Editing a minibinder against a Nakamurella DUF1365 protein

The target was a DUF1365 domain-containing protein from Nakamurella.

Target sequence: MTVPSARADRRRSPTRLAARIYDARTTHRRTVAAPAQVDRRFDYRTCYWLIDLDEPPVLPGVLRRLVRFEARDHLGDPAATIATNARARLAEHDLAADRILLLTCPRTFGHVFNPLSVYYCLRRQDAGEELVAVIAEVHNTYGGRHTYLLRPDQAGADEVDKQFYVSPFLPMGGSYTMRTPLPEERLAVSITLHQDGATPFVATLTGPGRPLTPASAVRAVLRWPVLTLRTSALIRWQGIRLWLRRVPVQPRPADAAADERGR

Starting binder sequence: GLSEEEKRQEILNLIDFLRKYGSELSDDEIFRFVRLWVKNFGFSPELQEMLLKKLREAYEELGIDEDAIDENLEEVKEEFKKQ

A model of the two together, with the target as the first chain:
Amino acid sequence: MTVPSARADRRRSPTRLAARIYDARTTHRRTVAAPAQVDRRFDYRTCYWLIDLDEPPVLPGVLRRLVRFEARDHLGDPAATIATNARARLAEHDLAADRILLLTCPRTFGHVFNPLSVYYCLRRQDAGEELVAVIAEVHNTYGGRHTYLLRPDQAGADEVDKQFYVSPFLPMGGSYTMRTPLPEERLAVSITLHQDGATPFVATLTGPGRPLTPASAVRAVLRWPVLTLRTSALIRWQGIRLWLRRVPVQPRPADAAADERGR
Amino acid sequence: GLSEEEKRQEILNLIDFLRKYGSELSDDEIFRFVRLWVKNFGFSPELQEMLLKKLREAYEELGIDEDAIDENLEEVKEEFKKQ
């Protein structure tokens, strides 16, 4: 018996995807050639929620005030719904979707840390659902937000021009290849920056998922303080490391991120 | 802010959750969740007493050891003092 074709075509699903929680690992790798000569890697964990914007999950009452999917945390008009705003963005590009799934880190205890949100825009097809567009929504820590409209190929990939400040140590310009296949048992998102014939930045978001249940939702909430503190500490540490490595150092082989000596 | 009646309903929502789904969680997960949940509300002395009583009843129904229950309820009381 062969596995359903969803693995061969990363844009199609033979069944309707259900709400899930992913124990996701974000891995960043930065490689900057001379004169800075930076080759660094770090990773951190986050809980990502996949929800259907057209059939939102009914959370247990105890969680309704604690975990929120609010329009003000996402693109568009904060007075409208997230679904309405996403469809308005699609309509700007003459696109429509029958169903939209949102992968995000929701507002928890009144606070939000959602560096990336992915909107999987689906249309009904004879053999199930097909991914016809993806909106990648990227936030920085100062309230800046940028969206990329993707038209994924069969592998779930597309290329877009870079138009958002990501790091003080990467030049502006270039393009991103973003891989956003439909999420399945495992999350598998990647973003590769292409500049001047090199790939100075690669980020991945991977990890196993499980059905959204009252228990799995509570476990996600319990992890929130630890994940937030770890992520904040890792980001602060990353900034310190980049500052320290502004002094000239000798070139390093690729994959030498574990050797973070500043020379 | 929430009214006293809304806060009473939030207590009932917590207890209902524990009764329906508490067996799917470990004692430690339950205790940590309750402590975290309590921090999000300011309760009157009447509601504090209601919450402690209902928590003990729910914990006993879940079969949680009496010493562990006592310890958690003291931690919840300490959270009330911070309010």

All structures and outcomes here were computed from models of the binding interface, and none was measured.

The first step was L2D+E29Y. The binder's L2 rested on target R65, while its E29, in helix 2, lay against target R219 and L222 and formed a salt bridge with that arginine. The predicted result was a large loss of binding. The variant could not be placed reliably on the target. Losing the salt bridge was a plausible cause, though either edit may have contributed.

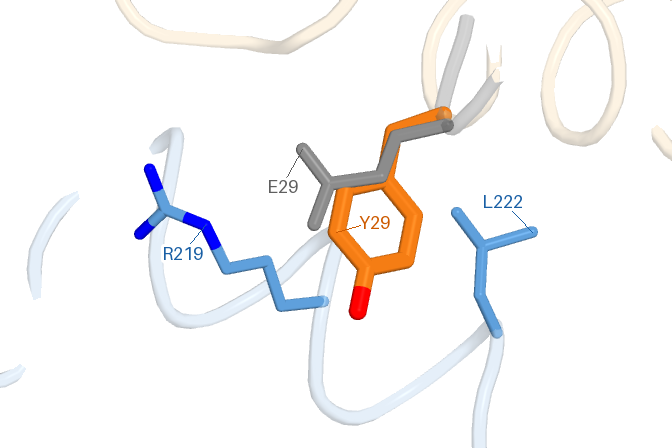
E29Y beside target R219 and L222, with the old side chain in gray, the new one in orange and target residues in blue. Each close-up shows one of several predicted models, with close polar atoms joined by dashes; the discussion ignores those that don't recur across predictions.

Next came L2Q+L25D, again on the starting design. Both were binder loop leucines, L2 touching target R65 and L25 touching target A215 and R219. The pair made for a far worse binder in the prediction. No dependable pose emerged, but aspartate was probably a poor partner for the alanine and the nonpolar stem of the arginine, despite its complementary charge.

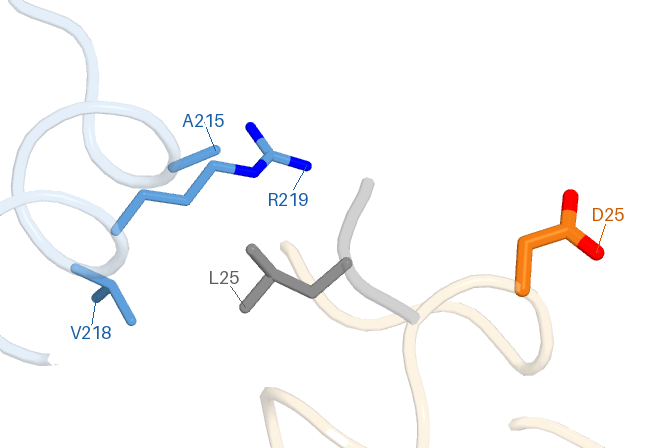
L25D laid onto the earlier design's pose, with target A215, V218 and R219.

L14V+F33W changed a helix 1 leucine that touched target V62 and a helix 2 phenylalanine seated among target V62, L63, L66, V218 and L222. These substitutions sharply reduced predicted affinity, and the binder's position became uncertain. Tryptophan may have been too bulky for that hydrophobic patch, although this step alone could not separate the edits.

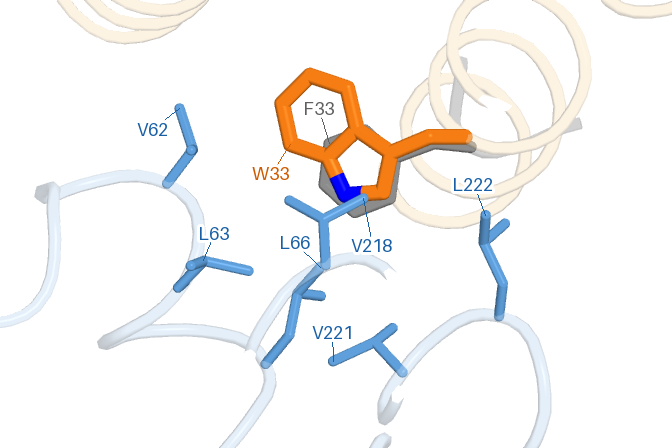
F33W among target V62, L63, L66, V218, V221 and L222.

In N13D+F41R, the binder gave up an asparagine lying against target G61 and a loop phenylalanine that grazed target R65. Affinity was expected to stay about where it was, and the edits were not kept. D13 only brushed target V62, R41 put a positive charge near target R65, and binder F33, W37 and N40 each lost some packing. The contacts did not explain why this cost so little.

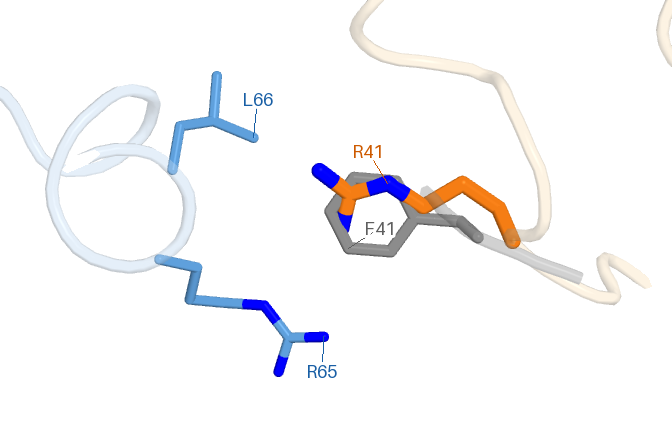
F41R near target R65 and L66.

L2F+F17R replaced the leucine on target R65 and a helix 1 ring that lay across target P60, V62, P214 and V218. For predicted binding, this was very harmful. The model settled on no trustworthy arrangement. A likely problem was arginine, whose charge is costly to bury against prolines and valines.

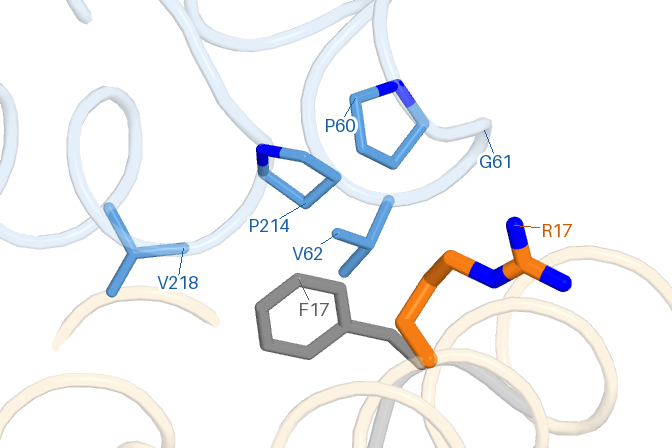
F17R superimposed on the earlier design's pose, with target P60, G61, V62, P214 and V218.

The next step was W37F+N40Q in helix 2, where W37 touched target V62 and N40 touched target L66 and F109. Bearing these edits, the binder was predicted to bind about as strongly as before, so the starting sequence remained the working design. Both new residues kept the old partners, as might be expected of conservative changes, although binder F33 lost touch with target L222.

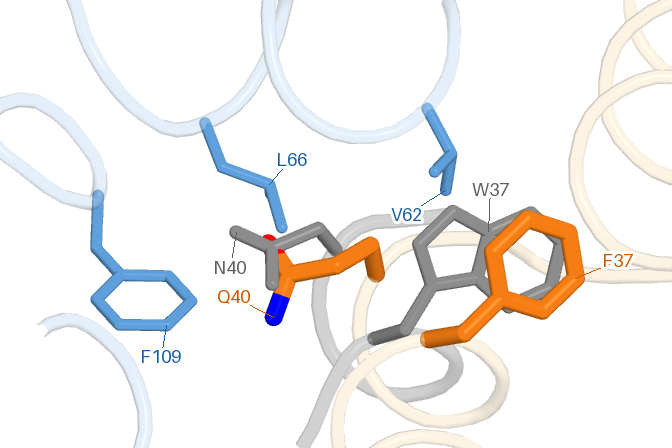
W37F+N40Q with target V62, L66 and F109.

L36G+N40K altered the same region, where the binder's L36 leaned on target F109 and its N40 on target L66 and F109. The modelled result was a loss of binding. G36 made no lasting contact, K40 reached only target L66, and binder F33 came off target L222. Uncovering target F109 probably mattered, and glycine may also have loosened the helix.

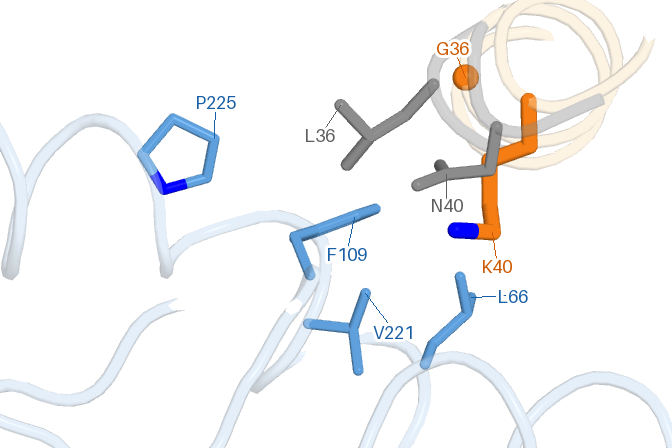
L36G+N40K with target L66, F109, V221 and P225.

L14V+Y21Q changed helix 1 residues that touched target V62 and P214, respectively. In the prediction this made for an essentially unchanged binder, and it was not carried forward. Both smaller side chains still reached the same partners. Since valine was tolerated here, F33W looked the likelier cause of the earlier L14V+F33W loss.

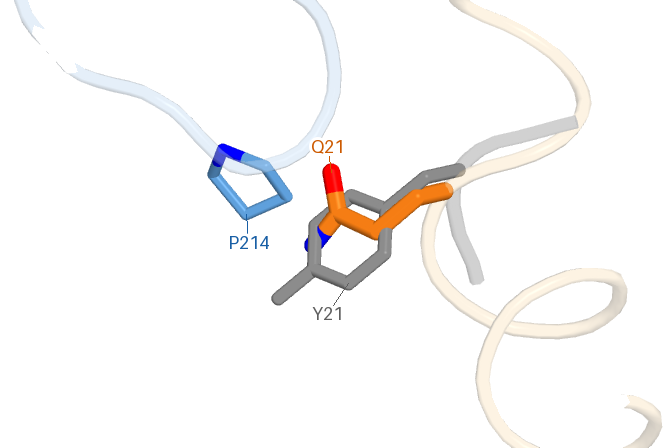
Y21Q next to target P214.

E24L+E29Y replaced binder glutamates that both engaged target R219. E24 made a backbone hydrogen bond to it, while E29 supplied the salt bridge and also touched target L222. The substitutions greatly reduced computed affinity, leaving no reliable pose. E29Y had now fared badly with different companion edits, which cast suspicion on it without isolating it.

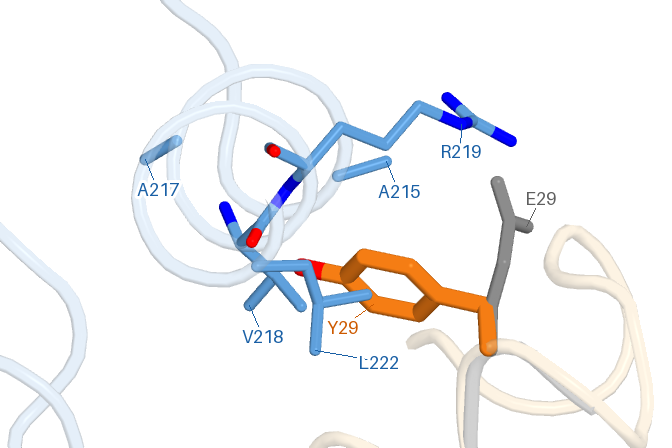
E29Y laid onto the earlier design's pose, with target A215, A217, V218, R219 and L222.

F17W+E29D enlarged the ring on target P60, V62, P214 and V218 and shortened the acid paired with target R219. With these edits, affinity was expected to fall steeply. The binder could not be positioned with confidence. Aspartate may have lacked the reach for the salt bridge, tryptophan may have crowded its site, or both.

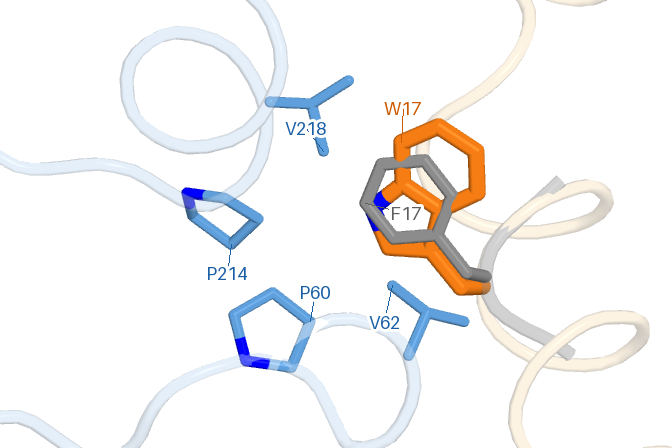
F17W against target P60, V62, P214 and V218.

E24N+E29Q put neutral amides in place of the glutamates that made the backbone hydrogen bond and the salt bridge to target R219. For modelled binding, the change was severely harmful. N24 kept the backbone bond, and Q29 still touched target L222 but let go of R219. Because glutamine is nearly the size of glutamate, the missing charge at binder position 29 was the most likely explanation.

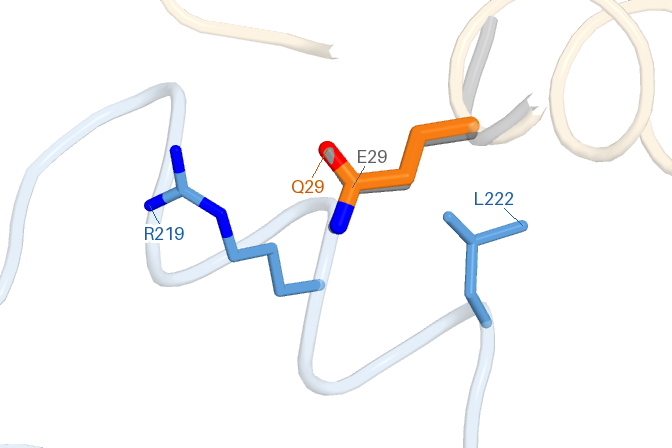
E29Q with target R219 and L222.

R32D+N40S reversed the charge of a helix 2 residue that skimmed target L222 and shortened the one resting on target L66 and F109. So edited, the binder was predicted to bind less strongly. D32 remained at the fringe of target L222, while S40 now scarcely reached its partners. Serine was probably too short, though the charge reversal could also have played a part.

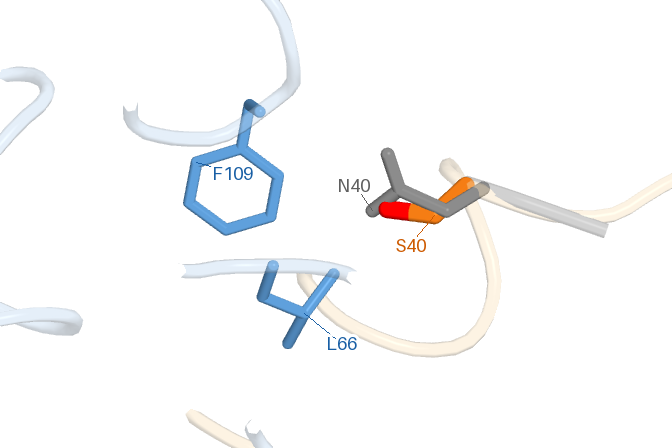
N40S with target L66 and F109.

L14I+N40Q reshaped the leucine on target V62 and lengthened the amide on target L66 and F109. The predicted result was an improvement in binding, and this became the working design. I14 and Q40 kept those partners. Elsewhere, binder F17 gained target L63, and binder L36 picked up target L222 as F33 lost it. The gain may have come from subtle repacking. N40Q had been neutral alongside W37F, but neither new edit was tested alone.

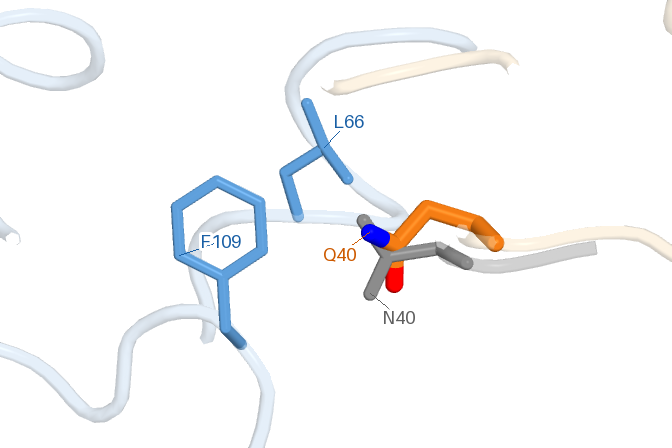
N40Q beside target L66 and F109.

On that new background, E24D+F33K changed the residue hydrogen-bonded to target R219 and the ring sitting on target V62, L63, L66 and V218. This made for a much worse binder in the model, with no credible pose. Lysine in so hydrophobic a patch seemed the more probable cause, since a backbone bond should depend little on the side chain at binder position 24.

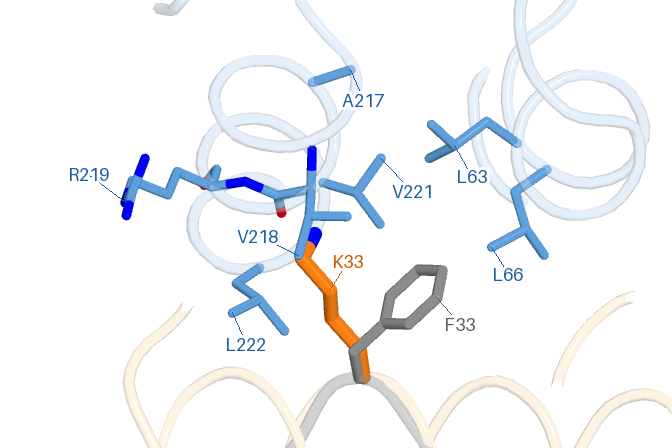
F33K superimposed on the earlier design's pose, with target L63, L66, A217, V218, R219, V221 and L222.

V34T+V38A changed helix 2 valines that had no consistent contact with the target. The substitutions enhanced predicted affinity and joined the working design. Neither new residue made a steady contact either, but binder F33 gained target V221, while binder F17 and W37 lost target V62. The helix may have settled differently, though the contacts did not clearly explain the gain.

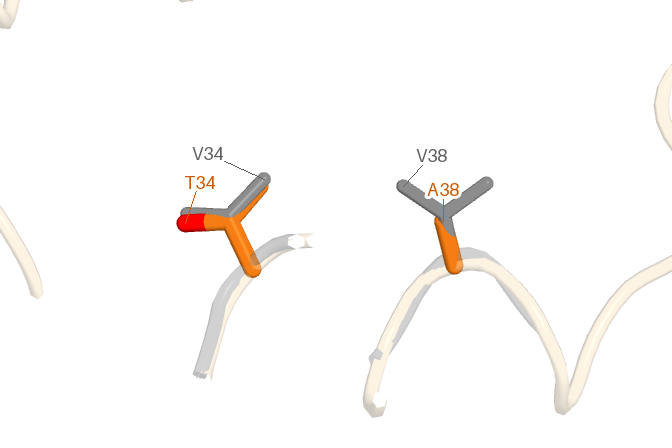
V34T+V38A, with no target residue close enough to be drawn.

E24R+E29N again replaced the glutamates that held target R219 by a backbone hydrogen bond and a salt bridge. Affinity was expected to drop far below that of the working design. R24 preserved the backbone bond, but N29 touched only target L222, and binder F17 slipped off target P214. As with E24N+E29Q, the lost salt bridge was the likely reason, perhaps compounded by a new positive charge near target R219.

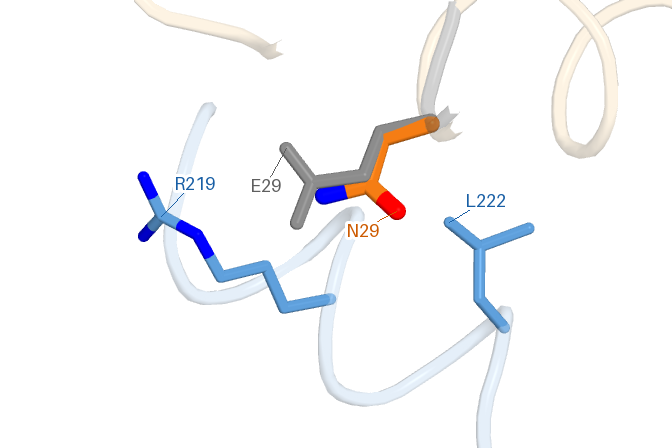
E29N with target R219 and L222.

The best design overall carried L14I+V34T+V38A+N40Q. It was predicted to bind better than the start, with a confidently modelled interface.

Final binder sequence: GLSEEEKRQEILNIIDFLRKYGSELSDDEIFRFTRLWAKQFGFSPELQEMLLKKLREAYEELGIDEDAIDENLEEVKEEFKKQ

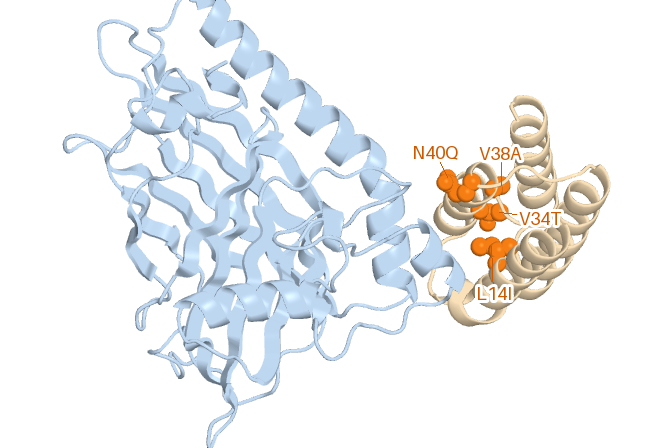
The whole final complex, with the target in pale blue, the binder in pale orange and side chains that differ from the start as orange spheres.

For this target, the predictions favored a hydrophobic binder face flanked by acids. Phenylalanines at binder positions 17 and 33 carried the center, F17 on target P60, L63, P214 and V218, and F33 on target V62, L63, L66, V218 and V221. Binder L25 covered target A215 and V218, and binder L36 covered target F109 and L222. Glutamate at binder position 29 paired with target R219, and every variant that replaced it fared far worse. Binder E10 paired with target R65 but was never edited.

At the edges, the predictions favored an amide at binder position 40 to reach target L66 and F109, and accepted leucine, valine or isoleucine at 14. They also tolerated glutamine at 21 and phenylalanine at 37, and preferred T34 with A38 to the original valines. Since all edits came in pairs, the things to avoid remained inferences: charge or tryptophan at binder positions 17 and 33, aspartate at 25, glycine at 36, serine or lysine at 40, and above all giving up the glutamate at 29.